# Minibinder design against a Jeotgalibacillus FlgN family protein

A lone tyrosine, followed along its helix by a run of alanines, marks the site on this target, a FlgN family protein from Jeotgalibacillus. All structures and outcomes here were computed, and none was measured.

Target sequence: MSEAALLETLDKLVKLHDGLLKAAHKKTIHIKETNIEGLQELLKQEQTYAAAINTIEQQRQEQAVALLKERGRSIAAIPTLTDIQEVLKDPVMIEQLQTKKEELIMVVAELSQQNELNRQLTLQSLQFVNMTMDMIMPKQSTMNYSNKQGKPSRLRPNHSMFDSRT

Starting 76-residue binder: QKKKKFVIDDDDDDVNKYIEEALEDPEDEEEAFEKAKENFRAAAEEAAEEGDGDSLEELFDLPGFVKALGYLILFQ

Predicted structure:
Amino acid sequence: MSEAALLETLDKLVKLHDGLLKAAHKKTIHIKETNIEGLQELLKQEQTYAAAINTIEQQRQEQAVALLKERGRSIAAIPTLTDIQEVLKDPVMIEQLQTKKEELIMVVAELSQQNELNRQLTLQSLQFVNMTMDMIMPKQSTMNYSNKQGKPSRLRPNHSMFDSRT
Amino acid sequence: QKKKKFVIDDDDDDVNKYIEEALEDPEDEEEAFEKAKENFRAAAEEAAEEGDGDSLEELFDLPGFVKALGYLILFQ
Repeated sequence: MSEAALLETLDKLVKLHDGLLKAAHKKTIHIKETNIEGLQELLKQEQTYAAAINTIEQQRQEQAVALLKERGRSIAAIPTLTDIQEVLKDPVMIEQLQTKKEELIMVVAELSQQNELNRQLTLQSLQFVNMTMDMIMPKQSTMNYSNKQGKPSRLRPNHSMFDSRT
Repeated sequence: QKKKKFVIDDDDDDVNKYIEEALEDPEDEEEAFEKAKENFRAAAEEAAEEGDGDSLEELFDLPGFVKALGYLILFQ
């Protein structure tokens, strides 16, 4: 039945988002530990989950449209769950769909909250690095005179203290 | 066809199955991910027109988990 297929697709979405939530919790740990390899692996996992979610969400939208068409409804926009529930007769199916929607909203809200925390932790780490560099190498607007002679510099192999001399 | 297991949690056989059903090849994964990013960019632009990108309840009350997915991608 088309209702059962929609319910199954919603359950897949809940489980995929729960997988992302688990990854988001691991990401918090890796950010705090500065575990770059762990972060890179989690980023690959998150991309895989996001790609699958996008494909399955497209399937959900198609199932919702097809279900309304079977019941004599044609809607120009993507149907909401409320639109679907209005054409259903079985109160058990209506309740199961509502429960699954609520589960999806909960897991996405938790995921959004955890991702915002991870973003803030990452930004705080960047702000700390910037403040430390400012204390060691204050911003400098020296006069524009020619570059110094090319003496070897071994303090850092990169050019972090070599501004754009020319 | 080479048998390829995506980099995911081995302890969740159901999720692995859903991913393999949705993404048959790694090329499908990259294309689906690029589409997900495009969908989110559109949703973020729509939210910016409303003056605030924090309307999570509106995203979930409509077919909004495509937009919520976009939040997840951009906030990483």

Each trial swapped residues in the incumbent, the best binder up to that point.

## 1. Asp61Lys

Binder Asp61, in helix 3, formed a salt bridge with target Lys101. Against the incumbent, Asp61Lys was predicted to lose heavily on binding. The variant could not be placed reliably, perhaps because the swap turned an attraction into repulsion between lysines.

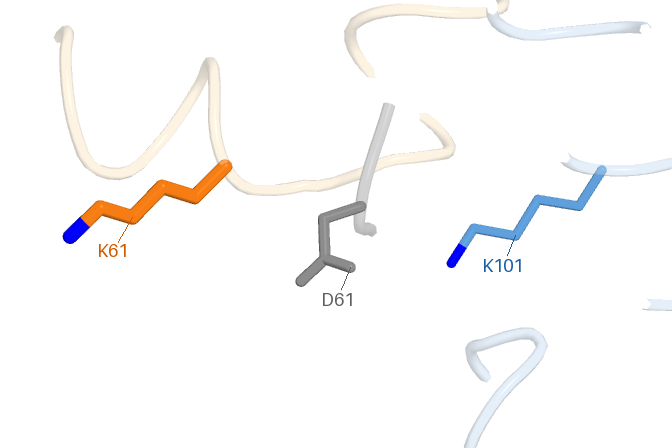
Asp61Lys laid onto the earlier pose near target Lys101, with the old side chain gray, the new one orange and target residues blue. The close-ups each come from a single predicted structure, whose polar contacts are dashed; the discussion ignores those that don't recur across predictions.

## 2. Ile8His, Phe65Trp and Ala68Leu

Binder Ile8, in a loop, rested on target Tyr49. In helix 4, Phe65 lay against target Leu10, Leu13, Glu57, Arg60 and Leu104, while Ala68 grazed target Val108. The mutant was expected to bind less avidly than the incumbent. No dependable binding mode emerged. Added polarity or bulk could have been responsible, but the swaps were not separated.

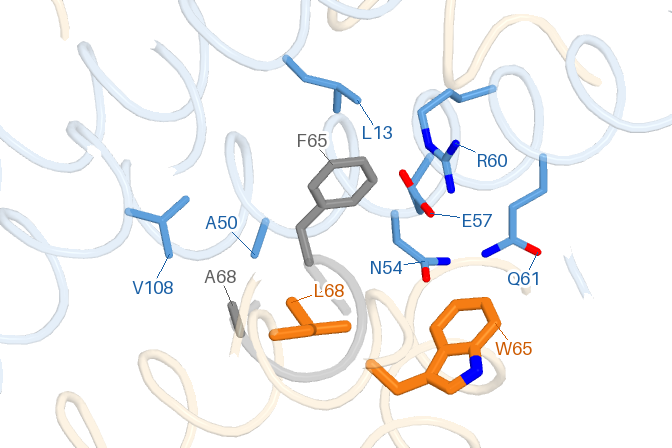
Phe65Trp and Ala68Leu laid onto the earlier pose, near target Leu13, Glu57, Arg60 and Val108.

## 3. Lys35Glu, Gly51Asp and Phe65Trp

Binder Lys35, in helix 2, brushed target Asn54 and Gln58, loop residue Gly51 had no regular partner, and Phe65 sat as before. Predicted binding came out about equivalent, and the incumbent stayed. The binder shifted and Glu35 hydrogen-bonded to target Gln58, but neither Asp51 nor Trp65 held a contact, and helix 4 lost other packing. Gains and losses may have cancelled.

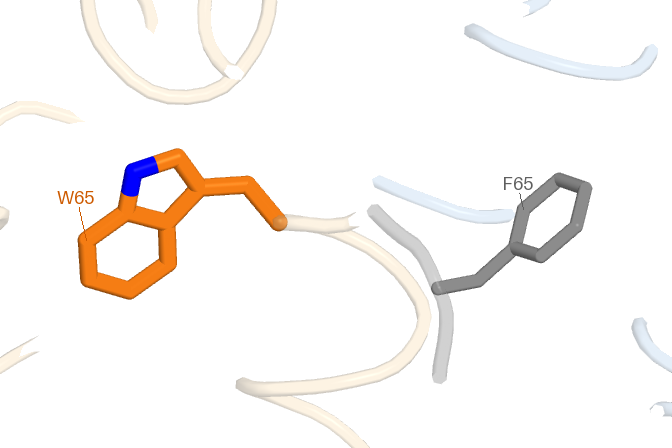
Phe65Trp with the old binder laid onto the new pose, and no target residue close enough to draw.

## 4. Asp9Tyr

Binder Asp9, in a loop, only skimmed target Tyr49. Asp9Tyr was the predicted loser against the incumbent. Its position on the target was uncertain. Removing an acid near target Lys22 and Lys26 may have cost some attraction.

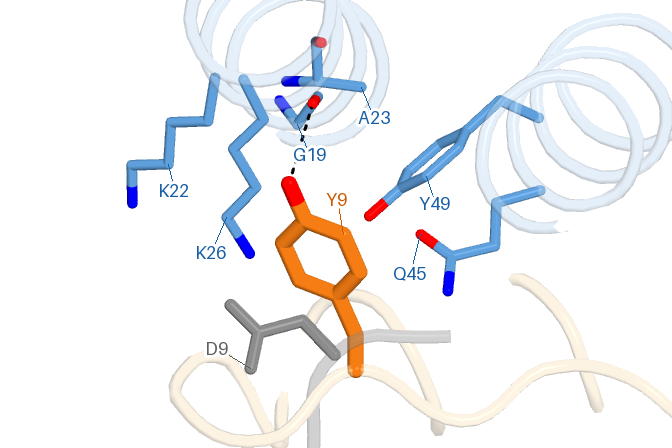
Asp9Tyr near target Lys22, Lys26, Gln45 and Tyr49.

## 5. Lys67Leu

Binder Lys67, in helix 4, had no lasting contact with the target. The Lys67Leu mutant was expected to bind more avidly and became the incumbent. The binder shifted, with Leu67 lying against target Asn54 and Glu57. Binder Phe40 gained target Ala50 and Asn54, while binder Ala32 lost its hold. Leucine probably suited this spot because even polar side chains offer carbon stems to pack against.

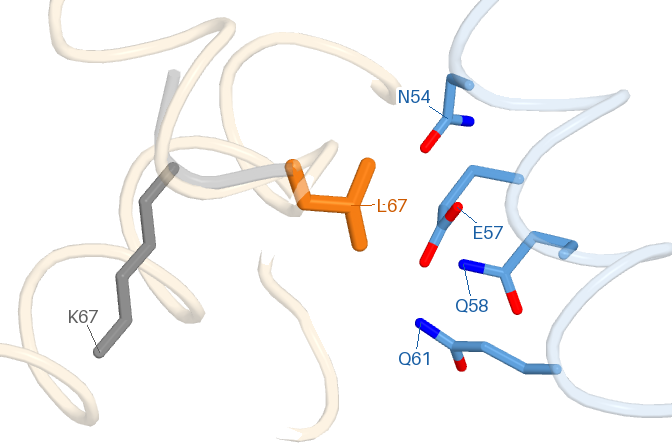
Lys67Leu near target Asn54, Glu57, Gln58 and Gln61.

## 6. Asp61Tyr

Binder Asp61 now hydrogen-bonded to target Thr82. Computed binding for Asp61Tyr was worse than the incumbent's. The tyrosine found no stable partner, the binder moved, and its Phe40 and Leu56 lost packing. As with lysine, giving up the small acid seemed to unsettle the arrangement.

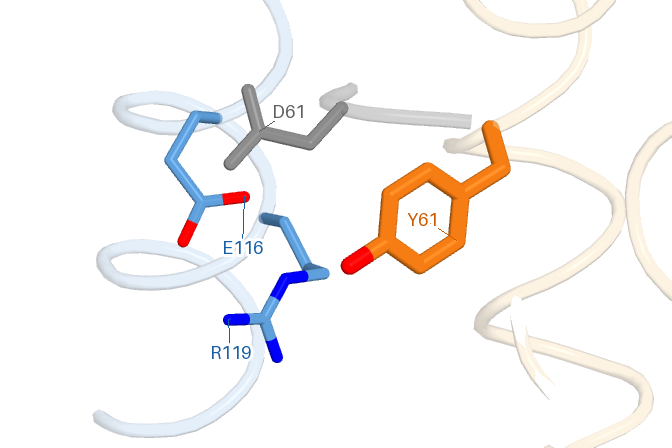
Asp61Tyr with the old binder laid onto the new pose, near target Glu116 and Arg119.

## 7. Ala36Ser

Binder Ala36, in helix 2, sat against target Asn54. Against the incumbent, Ala36Ser likely lost on predicted binding. Serine kept that contact, but binder Phe6 left target Thr48 and binder Leu23 left target Ala52. The hydroxyl gained no hydrogen bond to the target, and may have been costly to bury.

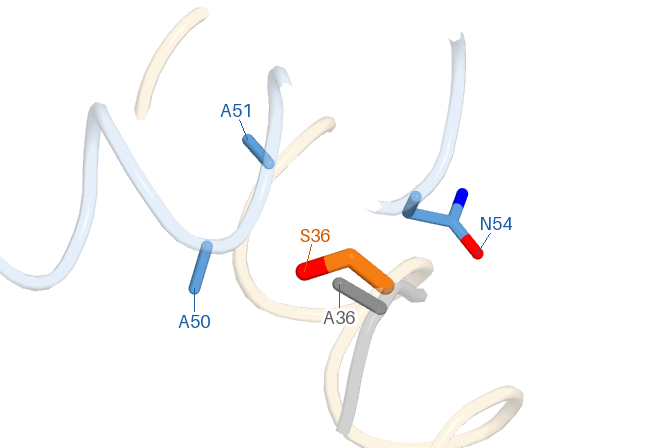
Ala36Ser beside target Ala50, Ala51 and Asn54.

## 8. Ala36Glu

The same binder alanine, resting on target Asn54, was swapped for glutamate. This mutant was expected to bind far less avidly than the incumbent. The model settled on no convincing complex. Together with serine, this suggested a close approach between helices, with little tolerance for polarity and less for a long charged side chain.

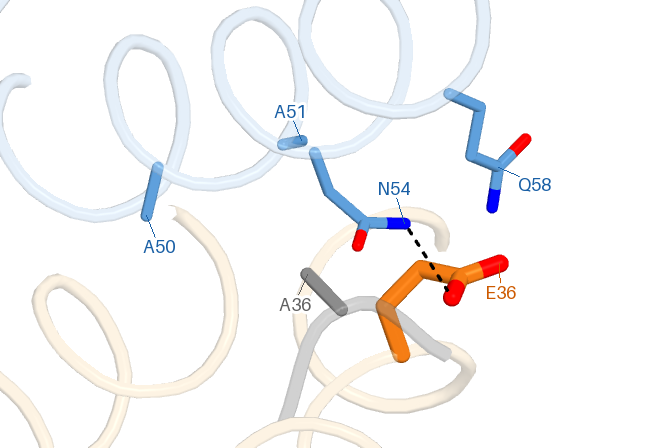
Ala36Glu beside target Ala50, Ala51, Asn54 and Gln58.

## 9. Asp14Glu, Leu56Ile and Phe60Met

Binder Asp14, in helix 1, paired with target Lys15. In helix 3, Leu56 touched target Ala109, and Phe60 covered target Lys101, Leu104 and Ile105. Predicted binding was better, and all three swaps entered the incumbent.

Binder Glu14 kept the salt bridge and added packing on target Lys15, though it neared the like charge of target Asp11. Binder Ile56 spread across target Ile105, Val108 and Ala109, while Met60 kept the phenylalanine's partners. Elsewhere, binder Asp12 paired with target Lys22. A closer hydrophobic fit was plausible, but no single swap could be credited.

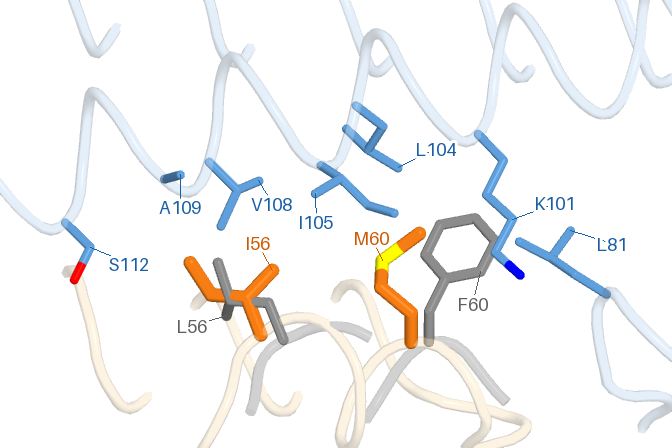
Phe60Met and Leu56Ile against target Lys101, Leu104, Ile105, Val108 and Ala109.

## 10. Asp61Tyr

In this incumbent, binder Asp61 made only glancing contact with target Thr80 and Thr82. Asp61Tyr was predicted to lose by a wide margin. Tyrosine again went unpartnered and the binder shifted, parting its Ile56 from target Ile105 and its Phe40 from target Ala50. The aspartate evidently mattered more than its faint contacts explained.

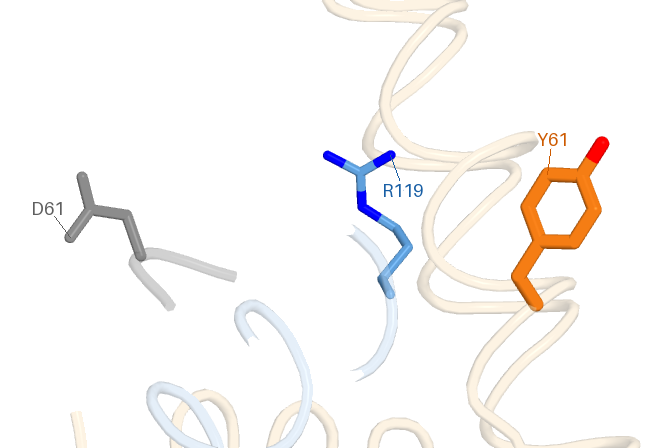
Asp61Tyr with the old binder laid onto the new pose, near target Arg119.

## 11. Val15Phe

Binder Val15, in helix 1, nestled against target Lys15 and Tyr49. The Val15Phe mutant was expected to bind less avidly than the incumbent. The ring kept both partners and reached target Leu16 and Gly19, but binder Ile19 lost target Thr48. The extra bulk may have disturbed the seating of the helix.

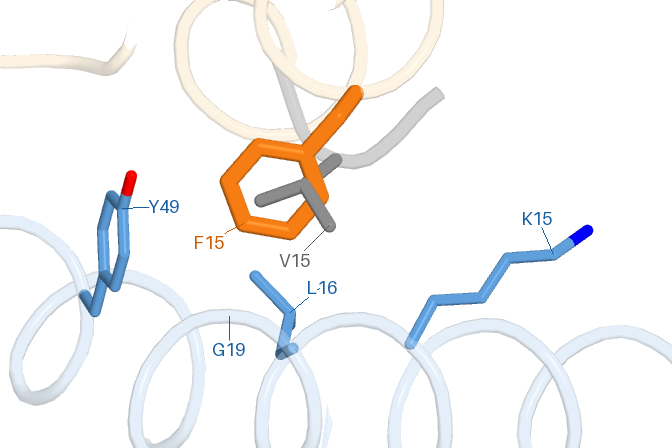
Val15Phe among target Lys15, Leu16, Gly19 and Tyr49.

## 12. Glu14Gln, Lys35Leu and Phe65Met

Binder Glu14 was salt-bridged to target Lys15, binder Lys35 grazed target Asn54, and binder Phe65 lay on target Arg60, Leu81 and Leu104. The variant was computed to bind worse than the incumbent. Gln14 scarcely reached the lysine, Leu35 added nothing, and Met65 moved to target Ile105 and Val108. Binder Asp12 also lost target Lys22. The broken charge pairs or the missing ring could each have contributed.

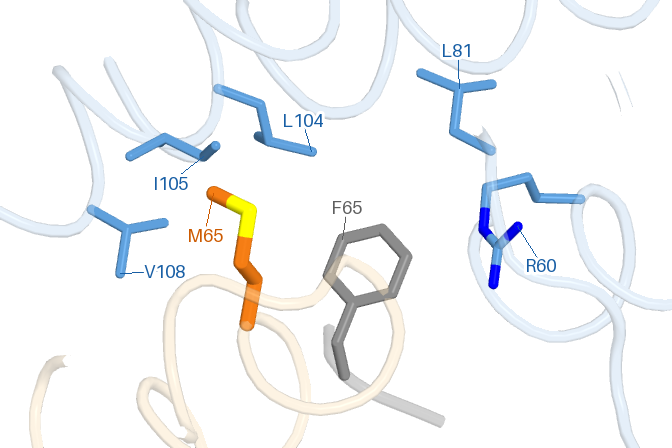
Phe65Met near target Arg60, Leu81, Leu104, Ile105 and Val108.

## 13. Gly64Asn

Binder Gly64, in the loop before helix 4, lightly touched target Glu57 and Gln61. Gly64Asn was the predicted winner on binding and became the incumbent. Asparagine touched those residues just as lightly. Binder Val7 gained target Glu41 and binder Leu69 gained target Leu104, while binder Leu67 left target Asn54. Direct contacts did not explain the gain, though asparagine may have steadied the start of the helix.

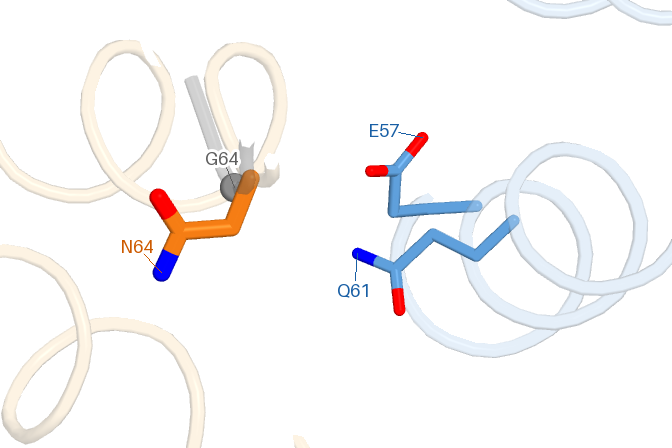
Gly64Asn near target Glu57 and Gln61.

## 14. Ile8Val, Glu34Arg and Gly70Leu

Binder Ile8 brushed target Gln45, while Glu34 in helix 2 and Gly70 in helix 4 had no consistent partners. The mutant was expected to bind much less avidly than the incumbent. Val8 settled on target Gln45, Thr48 and Tyr49, Leu70 met target Ala50 and Ile53, and Arg34 stayed free. Binder Phe6 and Val7 lost packing, so the new contacts may have displaced more useful ones.

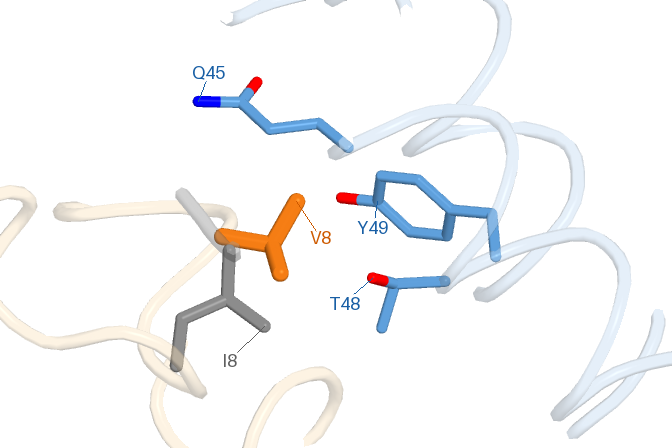
Ile8Val beside target Gln45, Thr48 and Tyr49.

## 15. Leu23Tyr

Binder Leu23, in helix 1, covered target Ala51 and Ala52. Modelled binding for Leu23Tyr was far worse than the incumbent's. Tyrosine hydrogen-bonded to the backbone of target Thr48 and packed on that residue and Ala51, but left Ala52. Binder Val7 lost packing and binder Asp12 lost its salt bridge. The flat alanine patch probably suited leucine better than a long, rigid ring.

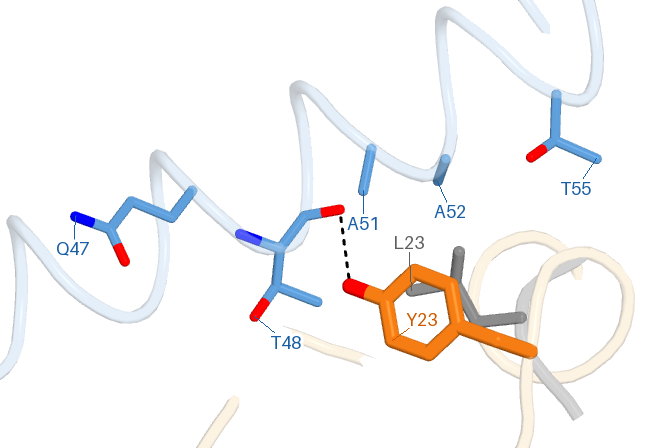
Leu23Tyr near target Gln47, Thr48, Ala51 and Ala52.

## 16. Gly70Leu

Binder Gly70, with no persistent target contact, was swapped alone. Against the incumbent, Gly70Leu was predicted to lose badly. Leucine reached target Ile53, but neighbouring binder Leu69 came off target Leu104. Glycine probably let helix 4 lie close to the target, and this swap could by itself have accounted for the loss in trial 14.

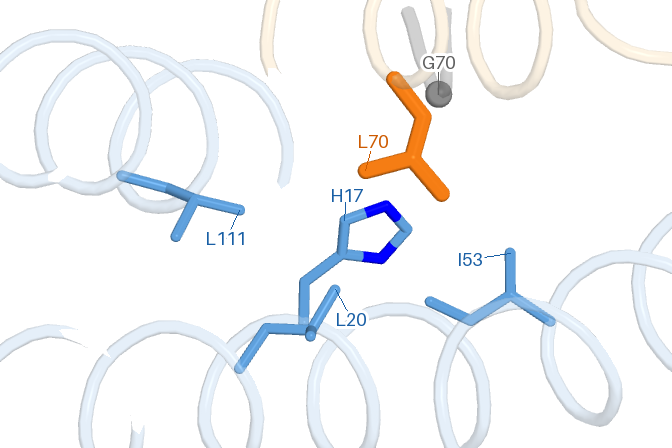
Gly70Leu near target His17, Leu20, Ile53 and Leu111.

## What the predictions favor

The best design came from trial 13 and carried Asp14Glu, Leu56Ile, Phe60Met, Gly64Asn and Lys67Leu. It was predicted to bind far better than the start, with a confidently modelled interface.

Final sequence: QKKKKFVIDDDDDEVNKYIEEALEDPEDEEEAFEKAKENFRAAAEEAAEEGDGDSIEELMDLPNFVLALGYLILFQ

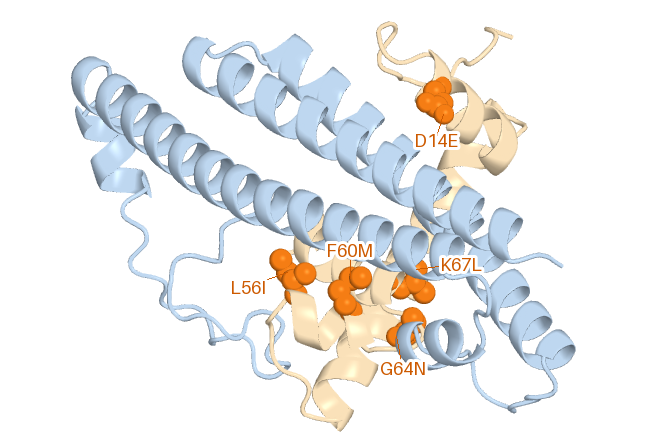
The final complex, with the target pale blue, the binder pale orange and side chains that differ from the start as orange spheres.

The predictions favored moderately sized aliphatic side chains at binder positions 15, 19 and 23, covering target Tyr49 and the alanines after it. Binder Ile56, Met60, Phe65 and Leu69 supplied hydrophobic cover for the patch around target Leu104, Ile105 and Val108, although none was tested alone. Leucine at binder position 67 and asparagine at 64 each improved predicted binding as single swaps.

Acids at binder positions 9, 12 and 14 paired with target Lys26, Lys22 and Lys15, respectively. Binder Asp61 was worth keeping even when its contacts were faint. The models argued against polar side chains at binder Ala36, bulk at Gly70, and aromatic rings at positions 9, 15, 23 and 61. On this target, a larger side chain often made new contacts while predicted binding fell.